# Nanobody variants against a Hymenobacter RelE/ParE family toxin

The target is a type II toxin-antitoxin system RelE/ParE family toxin from Hymenobacter.

Target sequence: MSETARTVNLTETFLDGLAAIQAYQGQAEAAKGRQLSSAIVDFACDVIGAFPHAYPRHHIPQHPDRDYRRAVFRRDYVLIYRVTENEVTFLLIYGARQNPPDTLPE

Starting nanobody, numbered sequentially: QVQLVESGGGLVQAGGSLRLSCAASGSLSSFFAIGWYRQAPGKERELVAAIIIRKGSTYYADSVKGRFTISRDNAKNTVYLQMNSLKPEDTAVYYCAAKPARSNRIYWGQGTQVTVSS

Folding the sequences together gives this model.
């Protein structure tokens, strides 16, 4: 498997989801929301950024030729990301108890 | 040039313990992250545990959390995977993988077989 240099990208949709998680979990205590969002970013950038193929493929019927992956943070949050030769792109984050969106940004 | 040499695999009864070692050819401080993967027959390779060298933070797959511990010995340039309460489902080839701090290239060891008998 080719191991090329990869940039970690956090899309606007992913960041919006993260901000919503931070706000919701920080309603009673803002510091807890910030700690959670910071931990999620560290997981995305450090663990997944270092080992992008560590998680199972996530099949998207609209894009069967693309390498999407699905990771779960602390059993609570699903992260959907795409792997290419040059990039790891985080597309979406949502609560593990929620249904995933029908489509993902490209 | 990075070389990773795994050792410590073998045959063990269920409930037993093994410690895997991953000896690196250079200082551990030169790496961003070092992790352990495993691959069982007919299954995809999965990340079992990882350590982020500068931060010291660790990650574990849910299937091994509480039973496996990743650690390091900087003086020996070695990362360990302590595997306790082993189950037949832990049977796999275990691979050490490392990402250098200044490169996106992943270096892999040759793997070490772990077989857990019932």
């Amino acid at each position: 498997m080719s191991e090329t240099a990869r940039t970690v990208n956090l899309t606007e949709t992913f960041l919006d989801g993260l901000a919503a998680i931070q706000a919701y979990q920080g309603q009673a205590e803002a510091a807890k929301g910030r700690q959670l969002s910071s931990a999620i970013v560290d997981f995305a950038c450090d663990v997944i950024g270092a080992f992008p193929h560590a998680y199972p493929r996530h099949h998207i019927p609209q894009h069967p030729d693309r390498d999407y992956r699905r990771a779960v943070f602390r059993r609570d949050y699903v992260l959907i990301y795409r792997v290419t030769e040059n990039e790891v792109t985080f597309l979406l984050i949502y609560g593990a108890r929620q249904n995933p969106p029908d489509t993902l940004p490209e | 040039q990075v070389q990773l040499v795994e050792s410590g695999g073998g045959l063990v009864q269920a409930g037993g313990s093994l410690r895997l070692s991953c000896a690196a050819s250079g200082s551990l401080s030169s790496f961003f992250a070092i992790g352990w993967y495993r691959q069982a027959p007919g299954k995809e390779r999965e990340l079992v545990a990882a350590i982020i060298i500068r931060k010291g933070s660790t990650y574990y797959a849910d299937s091994v959390k509480g039973r496996f511990t990743i650690s390091r010995d900087n003086a020996k340039n070695t990362v360990y995977l302590q595997m306790n309460s082993l189950k037949p489902e832990d049977t796999a080839v275990y691979y050490c993988a490392a990402k250098p701090a200044r490169s996106n290239r992943i270096y892999w060891g040759q793997g070490t077989q772990v077989t857990v008998s019932s």

Every structure and binding outcome described here comes from computational prediction, not measurement.

## Contacts around target Ala50 and Phe51

Against the target, the K99R form is predicted to perform worse than the parent sequence. Lys99, in the binder's CDR3, rests against target Ala50, whereas the arginine variant has no reliable pose. Since the charge is unchanged, the bulkier guanidinium group may be the difficulty.

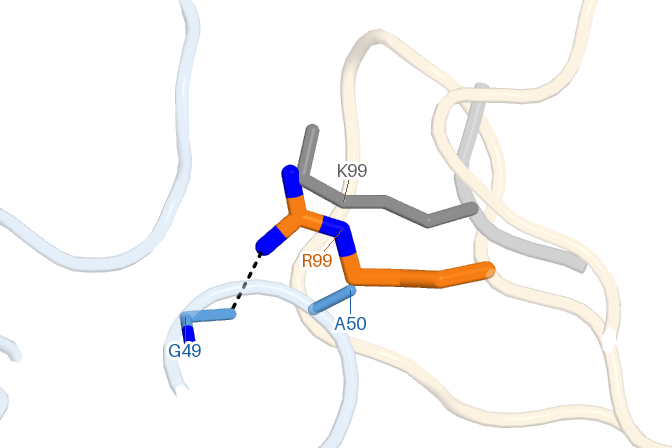
K99R beside target Gly49 and Ala50, with the old side chain gray, the new one orange and target residues blue. Dashes in these pictures mark polar contacts in a single prediction; some don't hold up in repeat predictions, and the text doesn't count them.

F32L is likely a large setback. In the parent, Phe32 of CDR1 lies against Asp46 and Ala50 on a target helix; with leucine, the complex cannot be modelled confidently. Hydrophobicity alone appears insufficient, and the broad, flat ring probably matters.

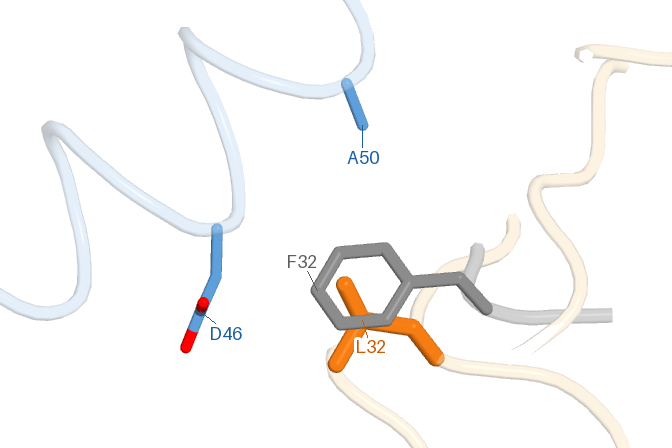
F32L with target Asp46 and Ala50.

The A33F/I52T variant is predicted to engage the target much less strongly than the parent does. Ala33 (CDR1) originally contacts target Phe51, and Ile52 (CDR2) contacts target Asp46. The variant's placement is uncertain, and either crowding by phenylalanine or reduced nonpolar contact from threonine could be responsible.

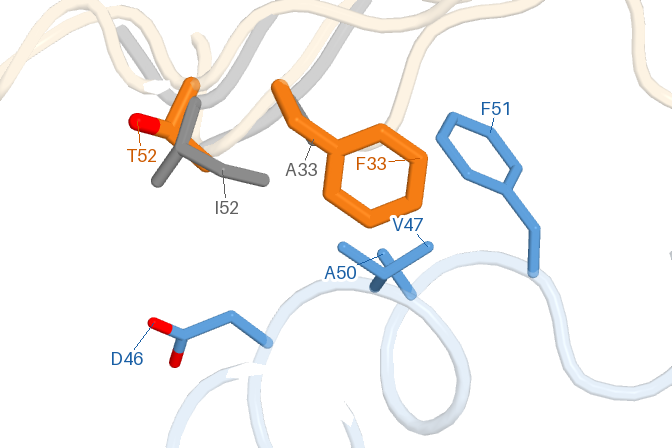
A33F/I52T laid onto the parent pose, with target Asp46, Val47, Ala50 and Phe51.

What G35Y/A50F produces in the model is far weaker binding. The binder's Gly35 (CDR1) and Ala50 (CDR2) only graze target Phe51, and no dependable pose emerges when both become aromatic. Their light contact may reflect a space already occupied by the target's ring.

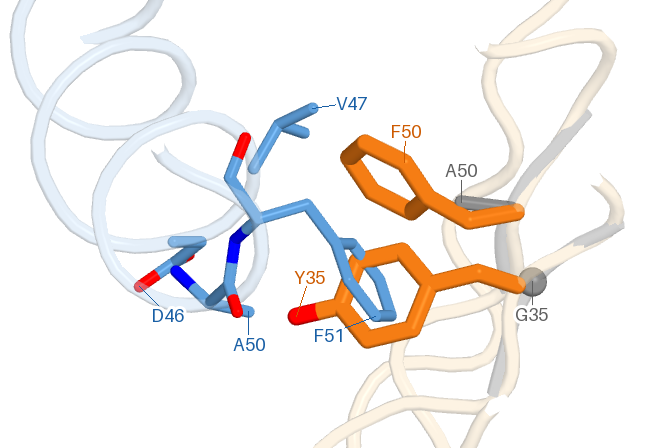
G35Y/A50F laid onto the parent pose, with target Asp46, Val47, Ala50 and Phe51.

## The Phe51 patch and the adjacent helix face

Against the target, the I106D form is expected to perform far worse than the parent. Ile106 of CDR3 sits against target Phe51, while the aspartate variant lacks a trustworthy pose. Placing a carboxylate against a nonpolar ring would plausibly cost hydration without supplying a compensating partner.

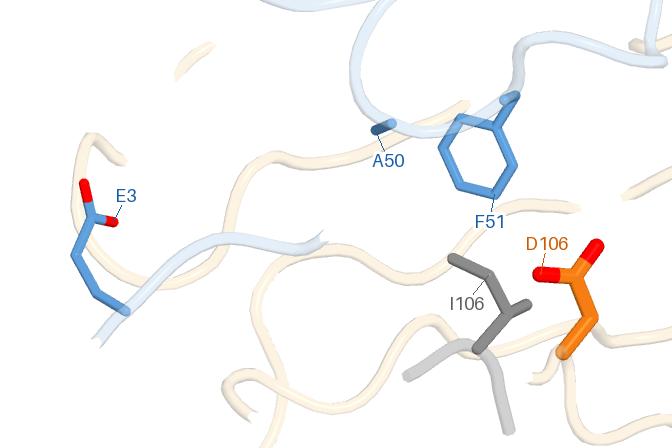
I106D with target Glu3, Ala50 and Phe51.

F32Y/Y59K is likely a major setback. It adds a hydroxyl to the binder ring contacting target Asp46 and Ala50. It also replaces Tyr59 of CDR2, which covers target Phe43 and Val47 and hydrogen-bonds to target Tyr55. Lysine seems a poor substitute on that largely nonpolar surface, but the pose is unresolved and neither mutation can be singled out.

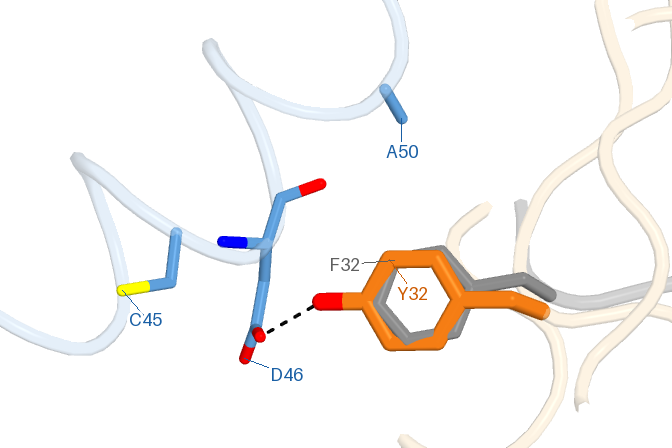
F32Y with target Cys45, Asp46 and Ala50.

The I106T variant is computed to engage the target less strongly than the parent does, and its position on the target is uncertain. Threonine retains isoleucine's branching but offers target Phe51 a shorter, more polar side chain. The penalty is milder than with aspartate, consistent with charge being especially unwelcome here.

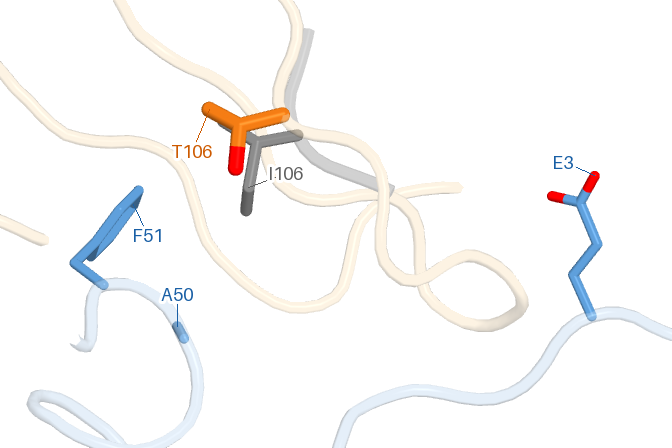
I106T with target Glu3, Ala50 and Phe51.

What I106F produces is weaker predicted binding, again without a well-defined complex. Phenylalanine is nonpolar like the isoleucine that meets target Phe51, but larger and flatter. Together, the three substitutions suggest that this position depends on shape as well as hydrophobicity.

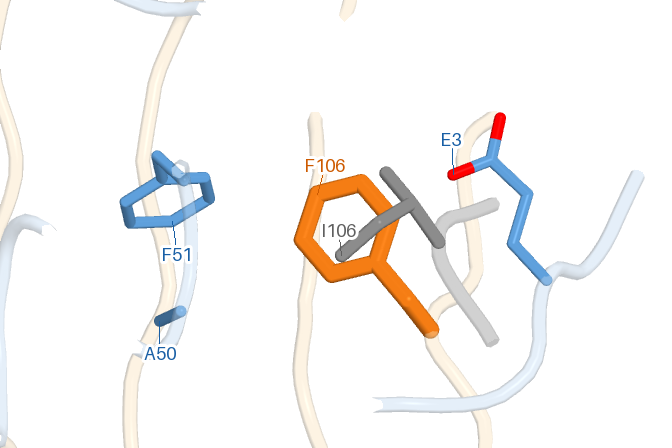
I106F with target Glu3, Ala50 and Phe51.

Against the target, the A33W/Y59W form is predicted to perform far worse than the parent and cannot be placed reliably. Tryptophan at binder position 33 may crowd target Phe51, as phenylalanine may have done. At position 59, it adds bulk beside target Phe43 and Val47 and removes the hydroxyl available to target Tyr55. The two effects cannot be separated.

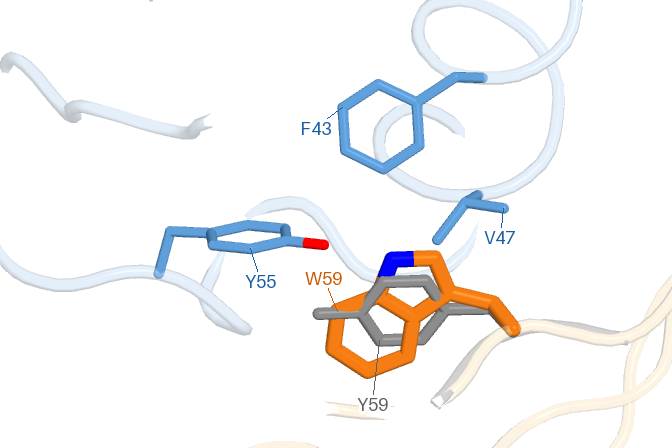
Y59W laid onto the parent pose, with target Phe43, Val47 and Tyr55.

G35E is likely a severe setback. The binder's Gly35 just brushes target Phe51, and the glutamate variant yields no credible pose. This single mutation suggests that the site has little tolerance for a long, charged side chain.

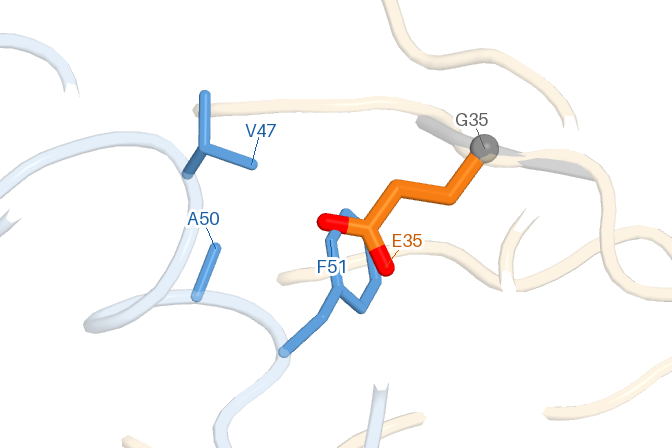
G35E laid onto the parent pose, with target Val47, Ala50 and Phe51.

## CDR3 and positions in CDR1 and CDR2

The R102Y variant is predicted to engage the target much more strongly than the parent does. Arg102 of CDR3 has no consistent target contact, and tyrosine only skims target Glu3, Thr4 and Ala5. Elsewhere in the loop, Lys99 gains contact with target Phe51, and Asn104 gains a hydrogen bond to the backbone of target Glu85. The benefit may therefore be indirect, arising from a better-seated CDR3. This variant becomes the parent.

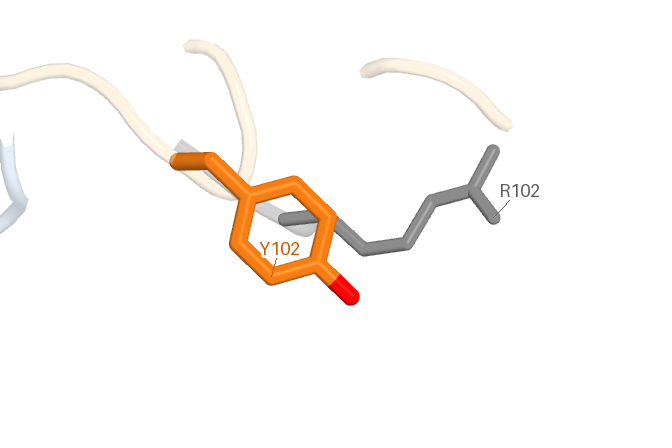
R102Y, with no target residue close enough to be drawn.

What G35A/A50L produces in the model is much weaker binding. Both binder positions move from marginal to direct contact with target Phe51, and Leu50 also reaches target Val47. However, framework Leu47 of the binder loses target Phe51, and the hydrogen bonds from binder Tyr59 to target Tyr55 and from binder Asn104 to target Glu85 disappear. The added bulk seems to shift the partners, buying local contact at the expense of the wider interface.

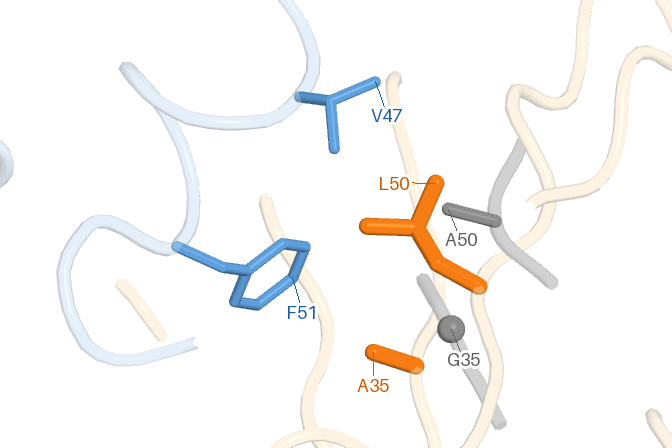
G35A/A50L with target Val47 and Phe51.

Against the target, the Y102P form is expected to perform far worse than the parent. The binder's Tyr102 lightly touches target residues 3 to 5, whereas the proline variant has no settled pose. Proline restricts the backbone and removes the aromatic ring, either of which could disturb the seating of CDR3.

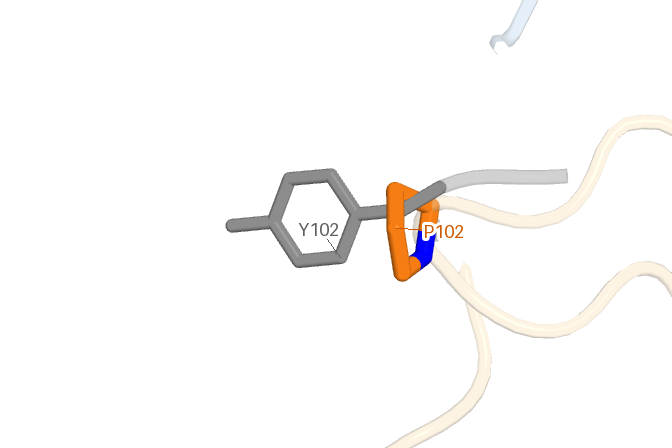
Y102P laid onto the parent pose, with no target residue close enough to be drawn.

R105I is likely a large setback. Arg105 of CDR3 makes no persistent target contact, and isoleucine acquires one with target Ser2. Yet the two contacts gained with R102Y, binder Lys99 to target Phe51 and binder Asn104 to target Glu85, are lost. This suggests that Arg105 helps maintain the loop's arrangement.

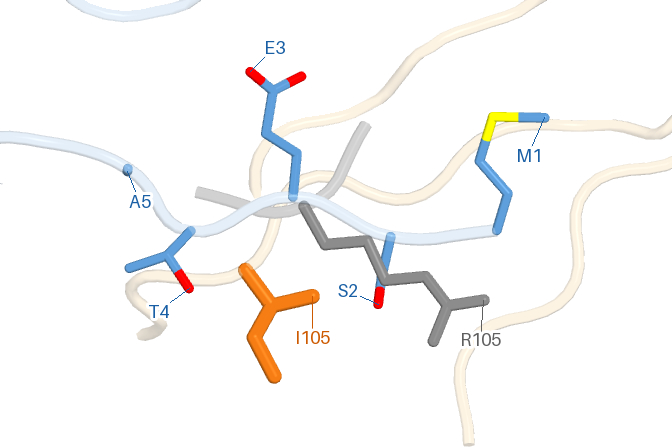
R105I with target Met1 through Ala5.

The Y59R/N104H variant is computed to engage the target far less strongly than the parent does, with no convincing pose. In the parent, binder Asn104 lies against target Ala5 and Arg6 and hydrogen-bonds to the target backbone at Thr4, Arg6 and Glu85. Histidine may not reproduce that amide geometry, while arginine replaces the binder ring covering target Phe43 and Val47. Either change could explain the result.

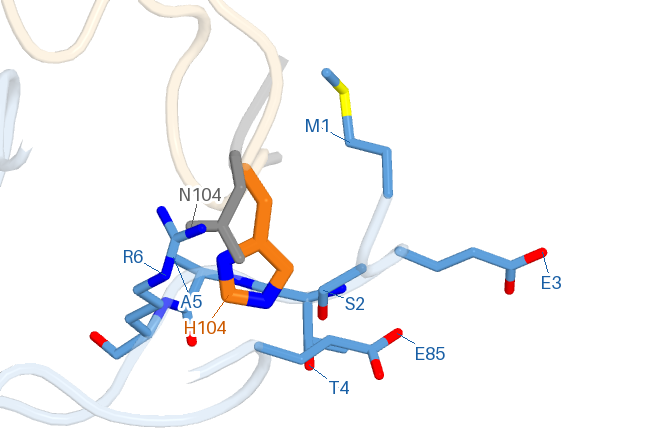
N104H laid onto the parent pose, with target Met1 through Arg6 and Glu85.

What I34V/A101R produces is tighter predicted binding. Binder position 34 (CDR1) grazes target Phe51 both before and after mutation, as position 101 (CDR3) does target Ala5. Binder Leu47 loses target Phe51, and binder Asn104 loses its bond to the backbone of target Thr4. These contacts do not explain the gain, and neither mutation is tested alone. Both are carried forward.

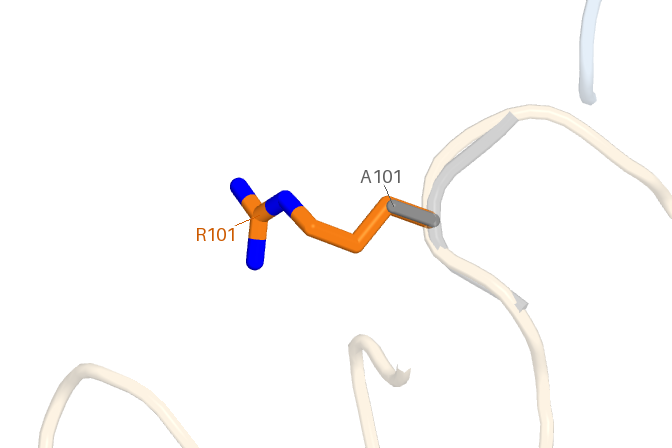
A101R, with no target residue close enough to be drawn.

## The assembled interface

The best design is I34V/A101R/R102Y. It is predicted to bind far better than the starting nanobody, with moderate confidence in its modelled interface.

Final sequence: QVQLVESGGGLVQAGGSLRLSCAASGSLSSFFAVGWYRQAPGKERELVAAIIIRKGSTYYADSVKGRFTISRDNAKNTVYLQMNSLKPEDTAVYYCAAKPRYSNRIYWGQGTQVTVSS

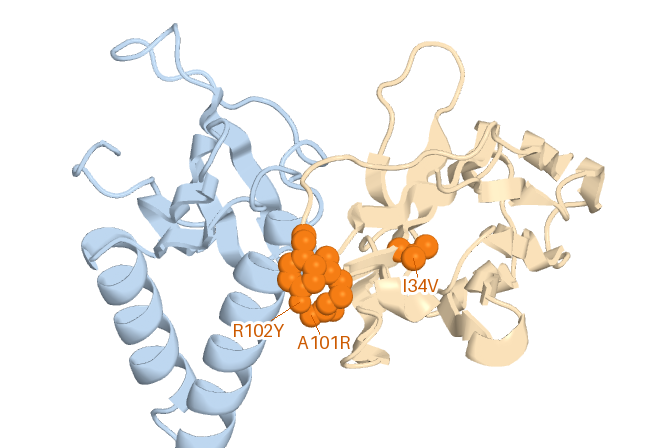
The final complex, with the target pale blue, the binder pale orange and the side chains that differ from the start shown as orange spheres.

The predictions favor a close, largely nonpolar fit around target Phe51, supplied by binder Ala33, Tyr37, Ile106 and Lys99. Binder positions 33, 35 and 50 appear best kept small, and position 106 prefers isoleucine to the charged, polar and aromatic alternatives tried.

Along the target's helix, the models favor binder Phe32 against Asp46 and Ala50, Ile52 against Asp46, and Tyr59 across Asp42, Phe43 and Val47, although positions 52 and 59 are changed only in pairs with others. Binder Lys55 forms a salt bridge with target Asp46. In the binder's framework, Tyr37 and Leu47 contact target Ala54, and Asp62 hydrogen-bonds to the backbone of target Arg75. Binder Lys65 lies near the like-charged target Arg74, a possible but untested liability.

In CDR3, the predictions favor lysine at 99, tyrosine at 102 and arginine at 105, with the Asn104 amide bonded to the backbone of target Arg6. They disfavor added bulk or negative charge beside target Phe51, proline at binder position 102, and new contacts that displace established ones.